Mutating a minibinder against a putative acetyltransferase

The target is a putative acetyltransferase from Eubacteriales.

Target sequence: MIEEAQTTDFPELKTIGMACFENSIRTPGENYLASVLFRRYFSKRRFRARQHQGTRIFVYRHQDALVGFYELETDGLLSSLYVDPDHQKKGYGGALLRHAEQLAWQLKLPKLRLDSSQKAVIFYEAHGYQKVKKARYVFGVCMIPMEKQLSKA

Starting binder sequence: MSDAETIIDALARIYTVQEIDALAAHADASSSDEVYILVYIDIEDGEVEFDWAYAGDDYDFDENAVPGPRIRSYLVSKDLYLRALAEARRLRQ

Modelled complex:
């Protein structure tokens, strides 16, 4: 069940985000600064600050366990989409992405934008996203800008 | 507990030795002489969070904007911050 996050969920979202960083986002040769910055980004205070600025945060809850989440900013940036590494390849990522696209459509956003890791490009391409710029590295974290047009009417 | 002790304790509770070393290198690379520090202590779940910004950079947190548990903020010299990192590193051994 996908539902809007409560403040009591944020510690578990931090755990999921940090686990994904270790397994999927972290680029070889990076110092531990990226780890520190991700830990800060997923702090309870920073989640609350983003919500206060209008970011929508949704969680996938399965049998009372949080298995993943996404964050959608007011301007159409999908700034987070993470599934617990222990629950990957079970369709949870696709379900979260489809829910985020539905929300973006309801908010009348013409497109959804994101920065993909190298490993996630195939997942996003399978869901109709296209690379729009060259990959860039920020503190050793690979970011591949991708987007999908939502408005066809 | 002194301001320095509060900062040292938070760093030692949150970060690994490798992360502390990364923070120190990041501070050494900054041209700022001062660091804003936030220590967030959530009395309901016991979580301690640490946030920082070098003076003159974008400063995007406000201790009065988020209702909740105790938040302590400091403006310290970069030298004091580096010494706190060194002490926190020692405690993690």
């Amino acid at each position: 069940m996908i539902e809007e996050a409560q403040t009591t969920d944020f510690p578990e979202l931090k755990t999921i985000g940090m686990a994904c960083f270790e397994n999927s986002i972290r680029t070889p040769g990076e110092n531990y600064l990226a780890s520190v910055l991700f830990r800060r980004y997923f702090s309870k205070r920073r989640f609350r600050a983003r919500q206060h600025q209008g970011t929508r945060i949704f969680v996938y809850r399965h049998q009372d366990a949080l298995v993943g989440f996404y964050e959608l900013e007011t301007d159409g940036l999908l700034s987070s989409l993470y599934v617990d590494p222990d629950h990957q390849k079970k369709g949870y990522g696709g379900a979260l992405l489809r829910h985020a696209e539905q929300l973006a459509w309801q908010l009348k956003l013409p497109k959804l934008r994101l920065d993909s890791s190298q490993k996630a490009v195939i997942f996003y391409e399978a869901h109709g996203y296209q690379k729009v710029k060259k990959a860039r590295y920020v503190f050793g974290v690979c970011m591949i800008p991708m987007e999908k047009q939502l408005s066809k009417a | 507990m002194s301001d320095a002790e509060t900062i040292i304790d938070a760093l030692a509770r949150i970060y690994t030795v490798q992360e502390i070393d990364a923070l120190a290198a990041h501070a050494d690379a900054s041209s700022s002489d001062e660091v804003y520090i936030l220590v967030y202590i959530d009395i309901e779940d016991g979580e301690v969070e640490f946030d920082w910004a070098y003076a003159g950079d974008d400063y995007d947190f406000d201790e009065n904007a988020v209702p909740g548990p105790r938040i302590r903020s400091y403006l310290v010299s970069k030298d004091l911050y580096l010494r706190a990192l060194a002490e926190a590193r020692r405690l993690r051994q």

All structures and binding outcomes here are computational predictions, and none has been measured.

Q: True or false: a binder with phenylalanine in place of Pro69 would outperform the starting design.

A: True, it is predicted to bind better. Pro69, on the binder's third strand, makes no lasting contact, whereas phenylalanine rests against the target's Lys44, Arg45 and Arg48. An aromatic face plausibly suits these long, positively charged side chains. This mutant becomes the parent sequence, on which further mutations are made.

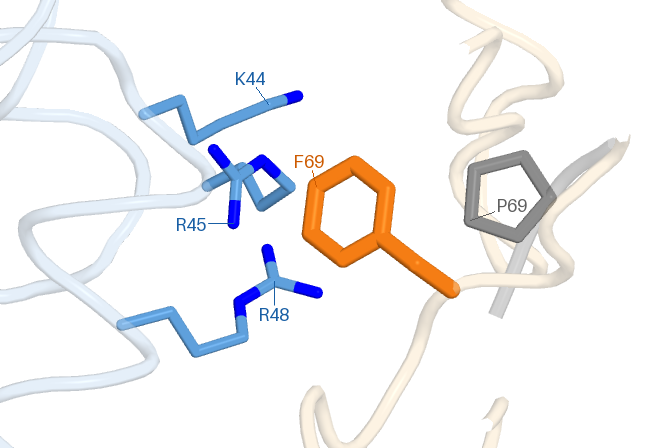
Phenylalanine (orange) in place of Pro69 (gray, overlaid on the new pose), with target Lys44, Arg45 and Arg48 (blue). Dashes in these pictures mark polar contacts in a single prediction; the discussion ignores those that don't recur across predictions.

Q: Does glycine in place of Asp51, with phenylalanine in place of Tyr59, weaken or strengthen the binder's grip?

A: It greatly weakens the predicted grip. Asp51, on the second strand, forms salt bridges with the target's Arg40, Arg45 and Arg46. Glycine loses them, and the binder shifts. Neither residue at loop position 59 makes steady contact, so the missing acid is the likelier cause, though the mutations are not separated.

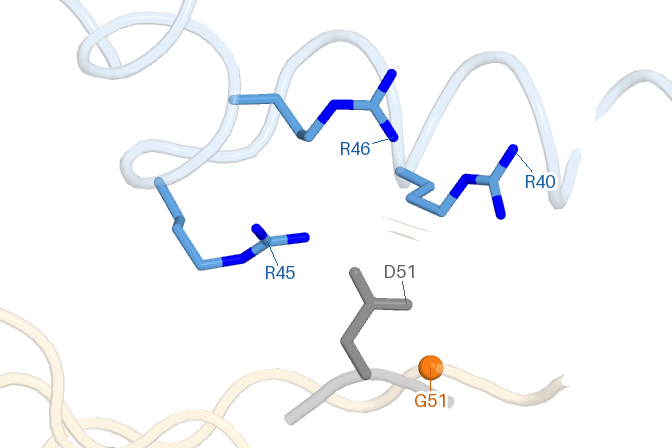
Glycine in place of Asp51, with target Arg40, Arg45 and Arg46.

Q: How would arginine in place of Gln18, valine in place of Glu19 and leucine in place of Phe69 change engagement with the target?

A: Modelled engagement falls sharply, and no reliable complex emerges. On the binder's second helix, Gln18 lies against the target's Tyr32, while Glu19 hydrogen-bonds to its Ser35 and pairs with its Arg39. Valine can form neither bond, arginine adds positive charge nearby, and leucine removes the ring at 69. Any of these could contribute.

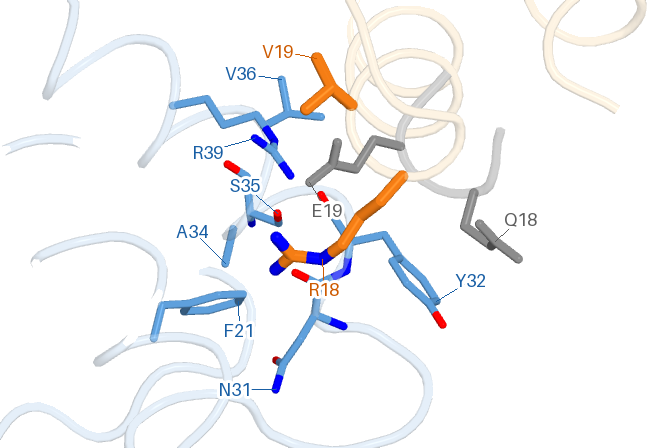
Valine in place of Glu19 and arginine in place of Gln18, overlaid on the parent pose near target Tyr32, Ser35, Val36 and Arg39.

Q: True or false: tryptophan in place of Ala22, arginine in place of Asp51 and aspartate in place of Val66 would together beat the parent sequence.

A: False, the mutant is predicted to do far worse, and its placement is uncertain. Ala22 sits against the target's Tyr32 and Leu33, where tryptophan may not fit. Arginine at 51 would face the arginines that aspartate attracts, and the loop's Val66 gives up a greasy side chain that touches target Arg45.

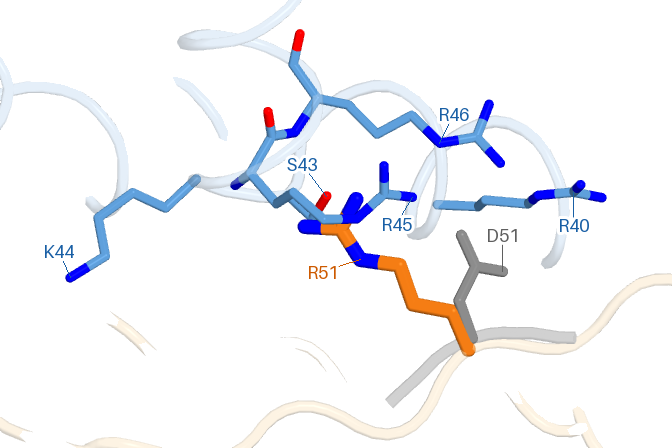
Arginine in place of Asp51, overlaid on the parent pose near target Arg40, Arg45 and Arg46.

Q: Does methionine in place of Tyr40 loosen or tighten the binder's hold?

A: The predicted hold is far looser, with no dependable docking. Tyr40, on the first strand, leans on the target's Arg45. Flexible methionine probably cannot supply the same flat surface, though the tyrosine may also support the binder's fold.

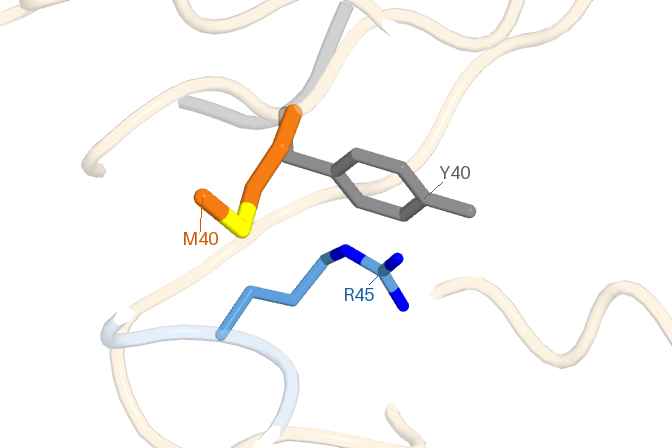
Methionine in place of Tyr40, overlaid on the parent pose beside target Arg45.

Q: What would glutamate in place of both Asp51 and Pro67 do to engagement?

A: It strengthens predicted engagement. The longer acid at 51 keeps salt bridges to the target's Arg45 and Arg46 and now only rests against its Arg40. Position 67 trades contact with target His52 for a backbone hydrogen bond to target Arg48. Extra negative charge may suit this basic surface, but neither mutation can take sole credit. Both enter the parent sequence.

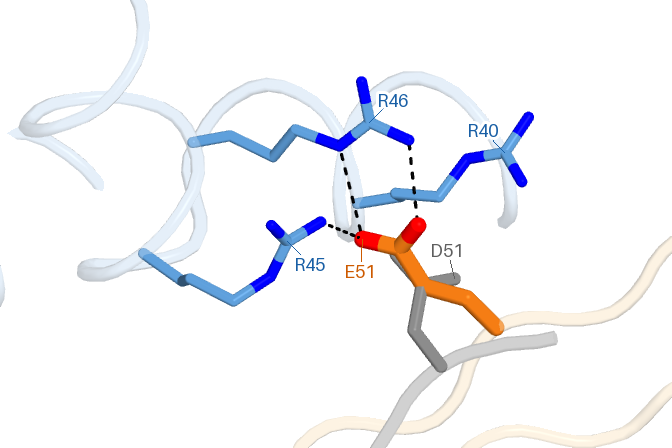
Glutamate in place of Asp51, with target Arg40, Arg45 and Arg46.

Q: True or false: leucine in place of Asp62 would improve on the parent sequence.

A: False, computed binding is much poorer, and no convincing pose is found. This loop aspartate only grazes the target's Arg45, Ala49 and Gln53, so contacts hardly explain the loss. Its charge or its influence on loop shape may matter.

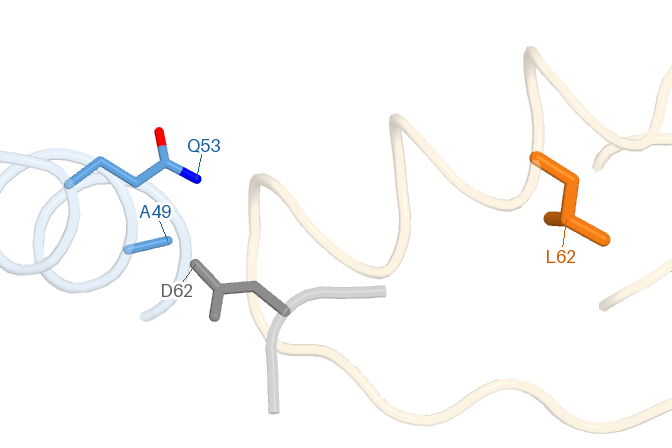
Leucine in place of Asp62, overlaid on the parent pose near target Ala49 and Gln53.

Q: Is the grip weaker or stronger with glutamine in place of Glu19 and leucine in place of Phe69?

A: Much weaker in the prediction, which cannot place the binder reliably. Glutamine could still hydrogen-bond to the target's Ser35 but cannot form a salt bridge with its Arg39. Leucine again removes the ring beside target Arg45, so the cause remains ambiguous.

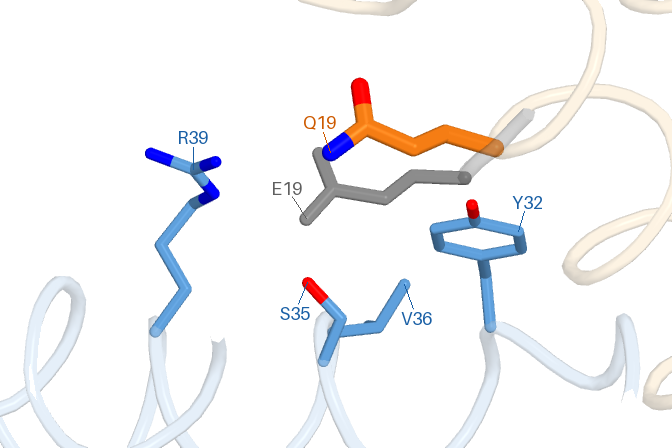
Glutamine in place of Glu19, overlaid on the parent pose near target Tyr32, Ser35, Val36 and Arg39.

Q: How would arginine in place of Leu23 affect engagement?

A: Predicted engagement drops steeply, leaving no credible complex. Leu23, on the second helix, meets the target's Val36. Arginine would push a long, charged side chain into this hydrophobic contact, a likely mismatch.

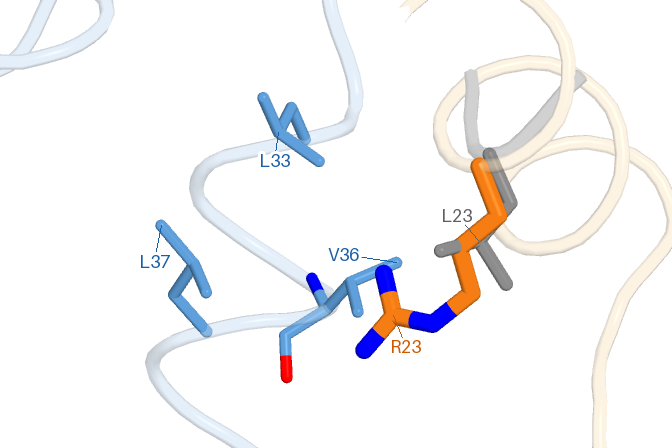
Arginine in place of Leu23, overlaid on the parent pose near target Leu33, Val36 and Leu37.

Q: True or false: a mutant with alanine in place of Tyr40, asparagine in place of Glu51 and tyrosine in place of Phe69 would surpass the parent sequence.

A: False, it is expected to bind far worse, and its pose is unresolved. All three parent residues contact the target's Arg45. Alanine strips away a ring and asparagine a charge, while tyrosine adds only a hydroxyl, making the first two the likelier causes.

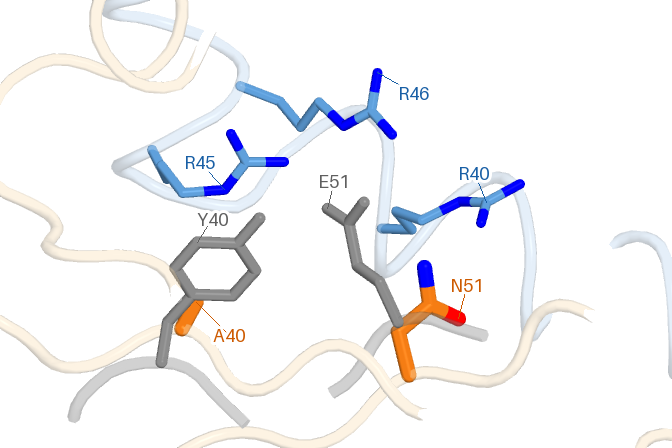
Asparagine in place of Glu51 and alanine in place of Tyr40, overlaid on the parent pose near target Arg40, Arg45 and Arg46.

Q: Do aspartate in place of Glu19, glutamate in place of Asp42 and arginine in place of Glu51 weaken or strengthen the grip?

A: They weaken the modelled grip severely, and no trustworthy arrangement appears. The first two keep their charge but alter the reach of salt bridges to the target's Arg39 and Lys44, respectively. The third reverses a charge facing target arginines and is the most obvious suspect.

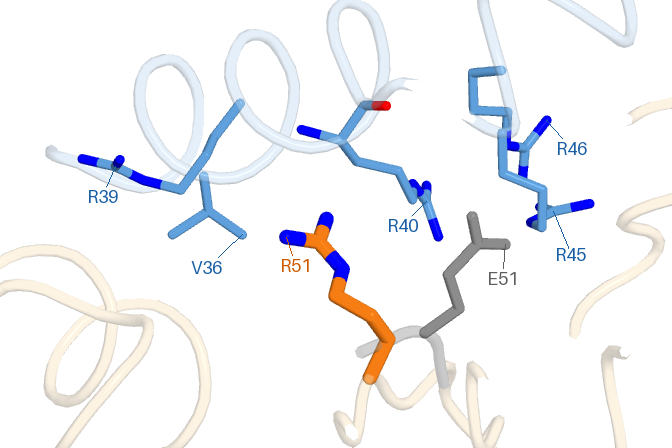
Arginine in place of Glu51, overlaid on the parent pose near target Arg40, Arg45 and Arg46.

Q: How would engagement change with proline in place of Glu19, phenylalanine in place of Tyr40 and tyrosine in place of Glu51?

A: It is predicted to weaken greatly, with the binder's position left in doubt. Acids that pair with the target's Arg39, Arg45 and Arg46 disappear, and proline may distort the binder's helix. These changes obscure whether Tyr40 needs its hydroxyl.

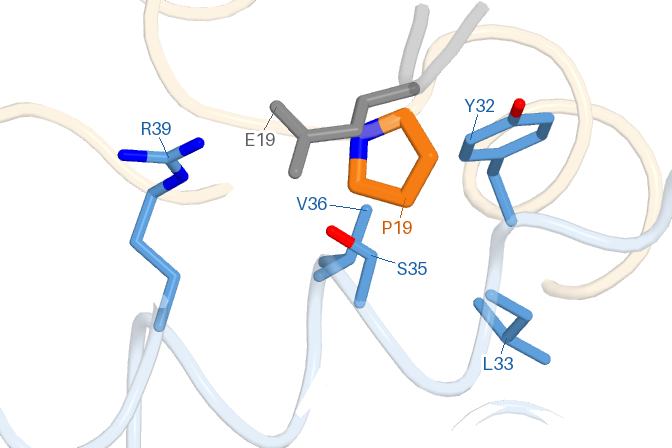
Proline in place of Glu19, overlaid on the parent pose near target Tyr32, Ser35, Val36 and Arg39.

Q: True or false: arginine in place of Asp45 and tryptophan in place of Glu49 would outdo the parent sequence.

A: False, predicted binding is far poorer, without a reliable pose. The binder's Asp45, in a loop, pairs with the target's Lys44, which arginine would repel. Glu49, on the second strand, hydrogen-bonds to target Ser43 and the backbone of target Lys44 and Arg45. Bulky tryptophan is unlikely to reproduce that network.

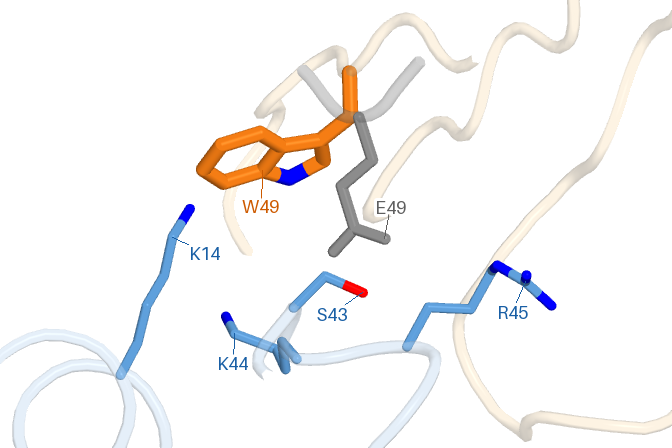
Tryptophan in place of Glu49, overlaid on the parent pose near target Ser43, Lys44 and Arg45.

Q: Does tyrosine in place of Phe69, on its own, weaken or strengthen the grip?

A: Neither, the computed grip is essentially unchanged. The ring still lies against the target's Arg45 and gains a hydrogen bond to its backbone. The binder's Glu49 meanwhile loses one to target Lys44, perhaps cancelling the benefit. The parent sequence keeps phenylalanine.

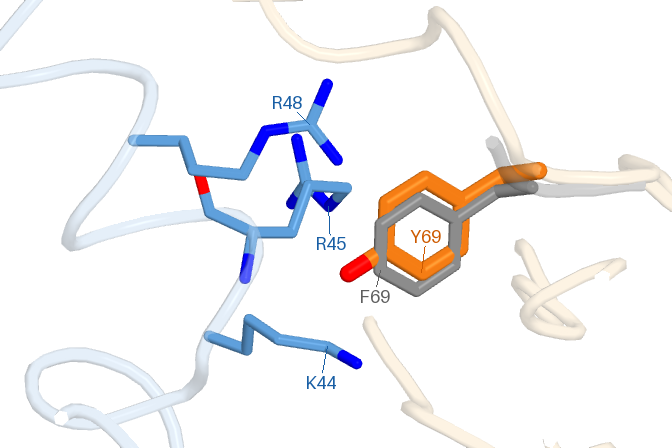
Tyrosine in place of Phe69, with target Lys44, Arg45 and Arg48.

Q: How would glutamate in place of His26, threonine in place of Asp45 and serine in place of Val66 alter engagement?

A: They strengthen predicted engagement. Glu26 touches the target's Leu33 as histidine does, Thr45 gives up the salt bridge to target Lys44, and Ser66 merely brushes target Arg45. These contacts do not explain the gain, although the binder's Trp52 and Phe69 regain contact with target Arg40 and Lys44, respectively. All three mutations are kept.

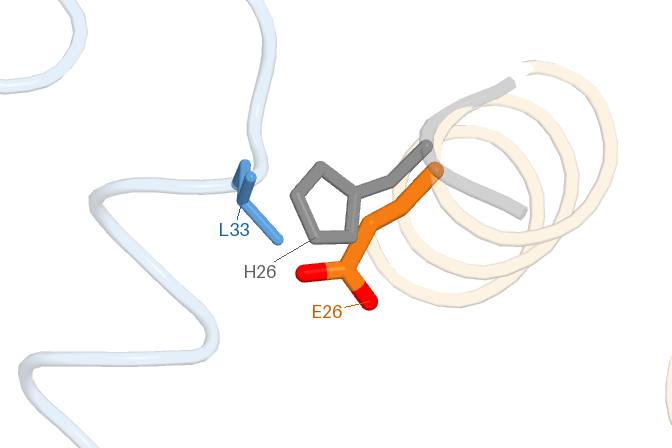
Glutamate in place of His26, with target Leu33.

The best design carries Glu26, Thr45, Glu51, Ser66, Glu67 and Phe69. It has a confidently modelled interface and is predicted to bind far better than the starting design.

Final binder sequence: MSDAETIIDALARIYTVQEIDALAAEADASSSDEVYILVYIDIETGEVEFEWAYAGDDYDFDENASEGFRIRSYLVSKDLYLRALAEARRLRQ

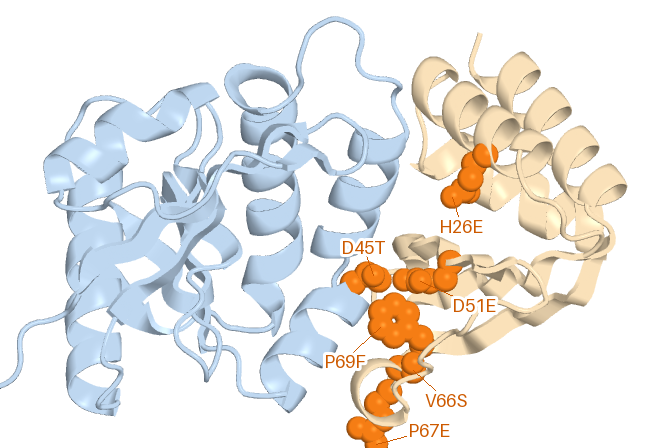
The final complex, with the target pale blue, the binder pale orange and side chains that differ from the start as orange spheres.

Against this target's basic patch, the predictions favor acids alongside aromatic rings. The binder's Glu51 pairs with target Arg40, Arg45 and Arg46, its Glu19 with Arg39 and its Asp42 with Lys44, while its Glu49 hydrogen-bonds to Ser43 and the neighboring backbone. Binder Tyr40 and either phenylalanine or tyrosine at 69 flank target Arg45, and the loop containing Glu67 holds target Arg48 through backbone hydrogen bonds. Against the target's Tyr32, Leu33, Val36 and Leu37, the models favor hydrophobic contact from the binder's small Ala22 and its Tyr15, Leu23 and Trp52.

The predictions argue against arginine at binder position 23, methionine at 40 and leucine at 62, each damaging on its own. With less certainty, since other mutations accompany them, they also discourage losing the acids at 19, 49 and 51, losing the ring at 69, or adding positive charge opposite the target's arginines and lysines.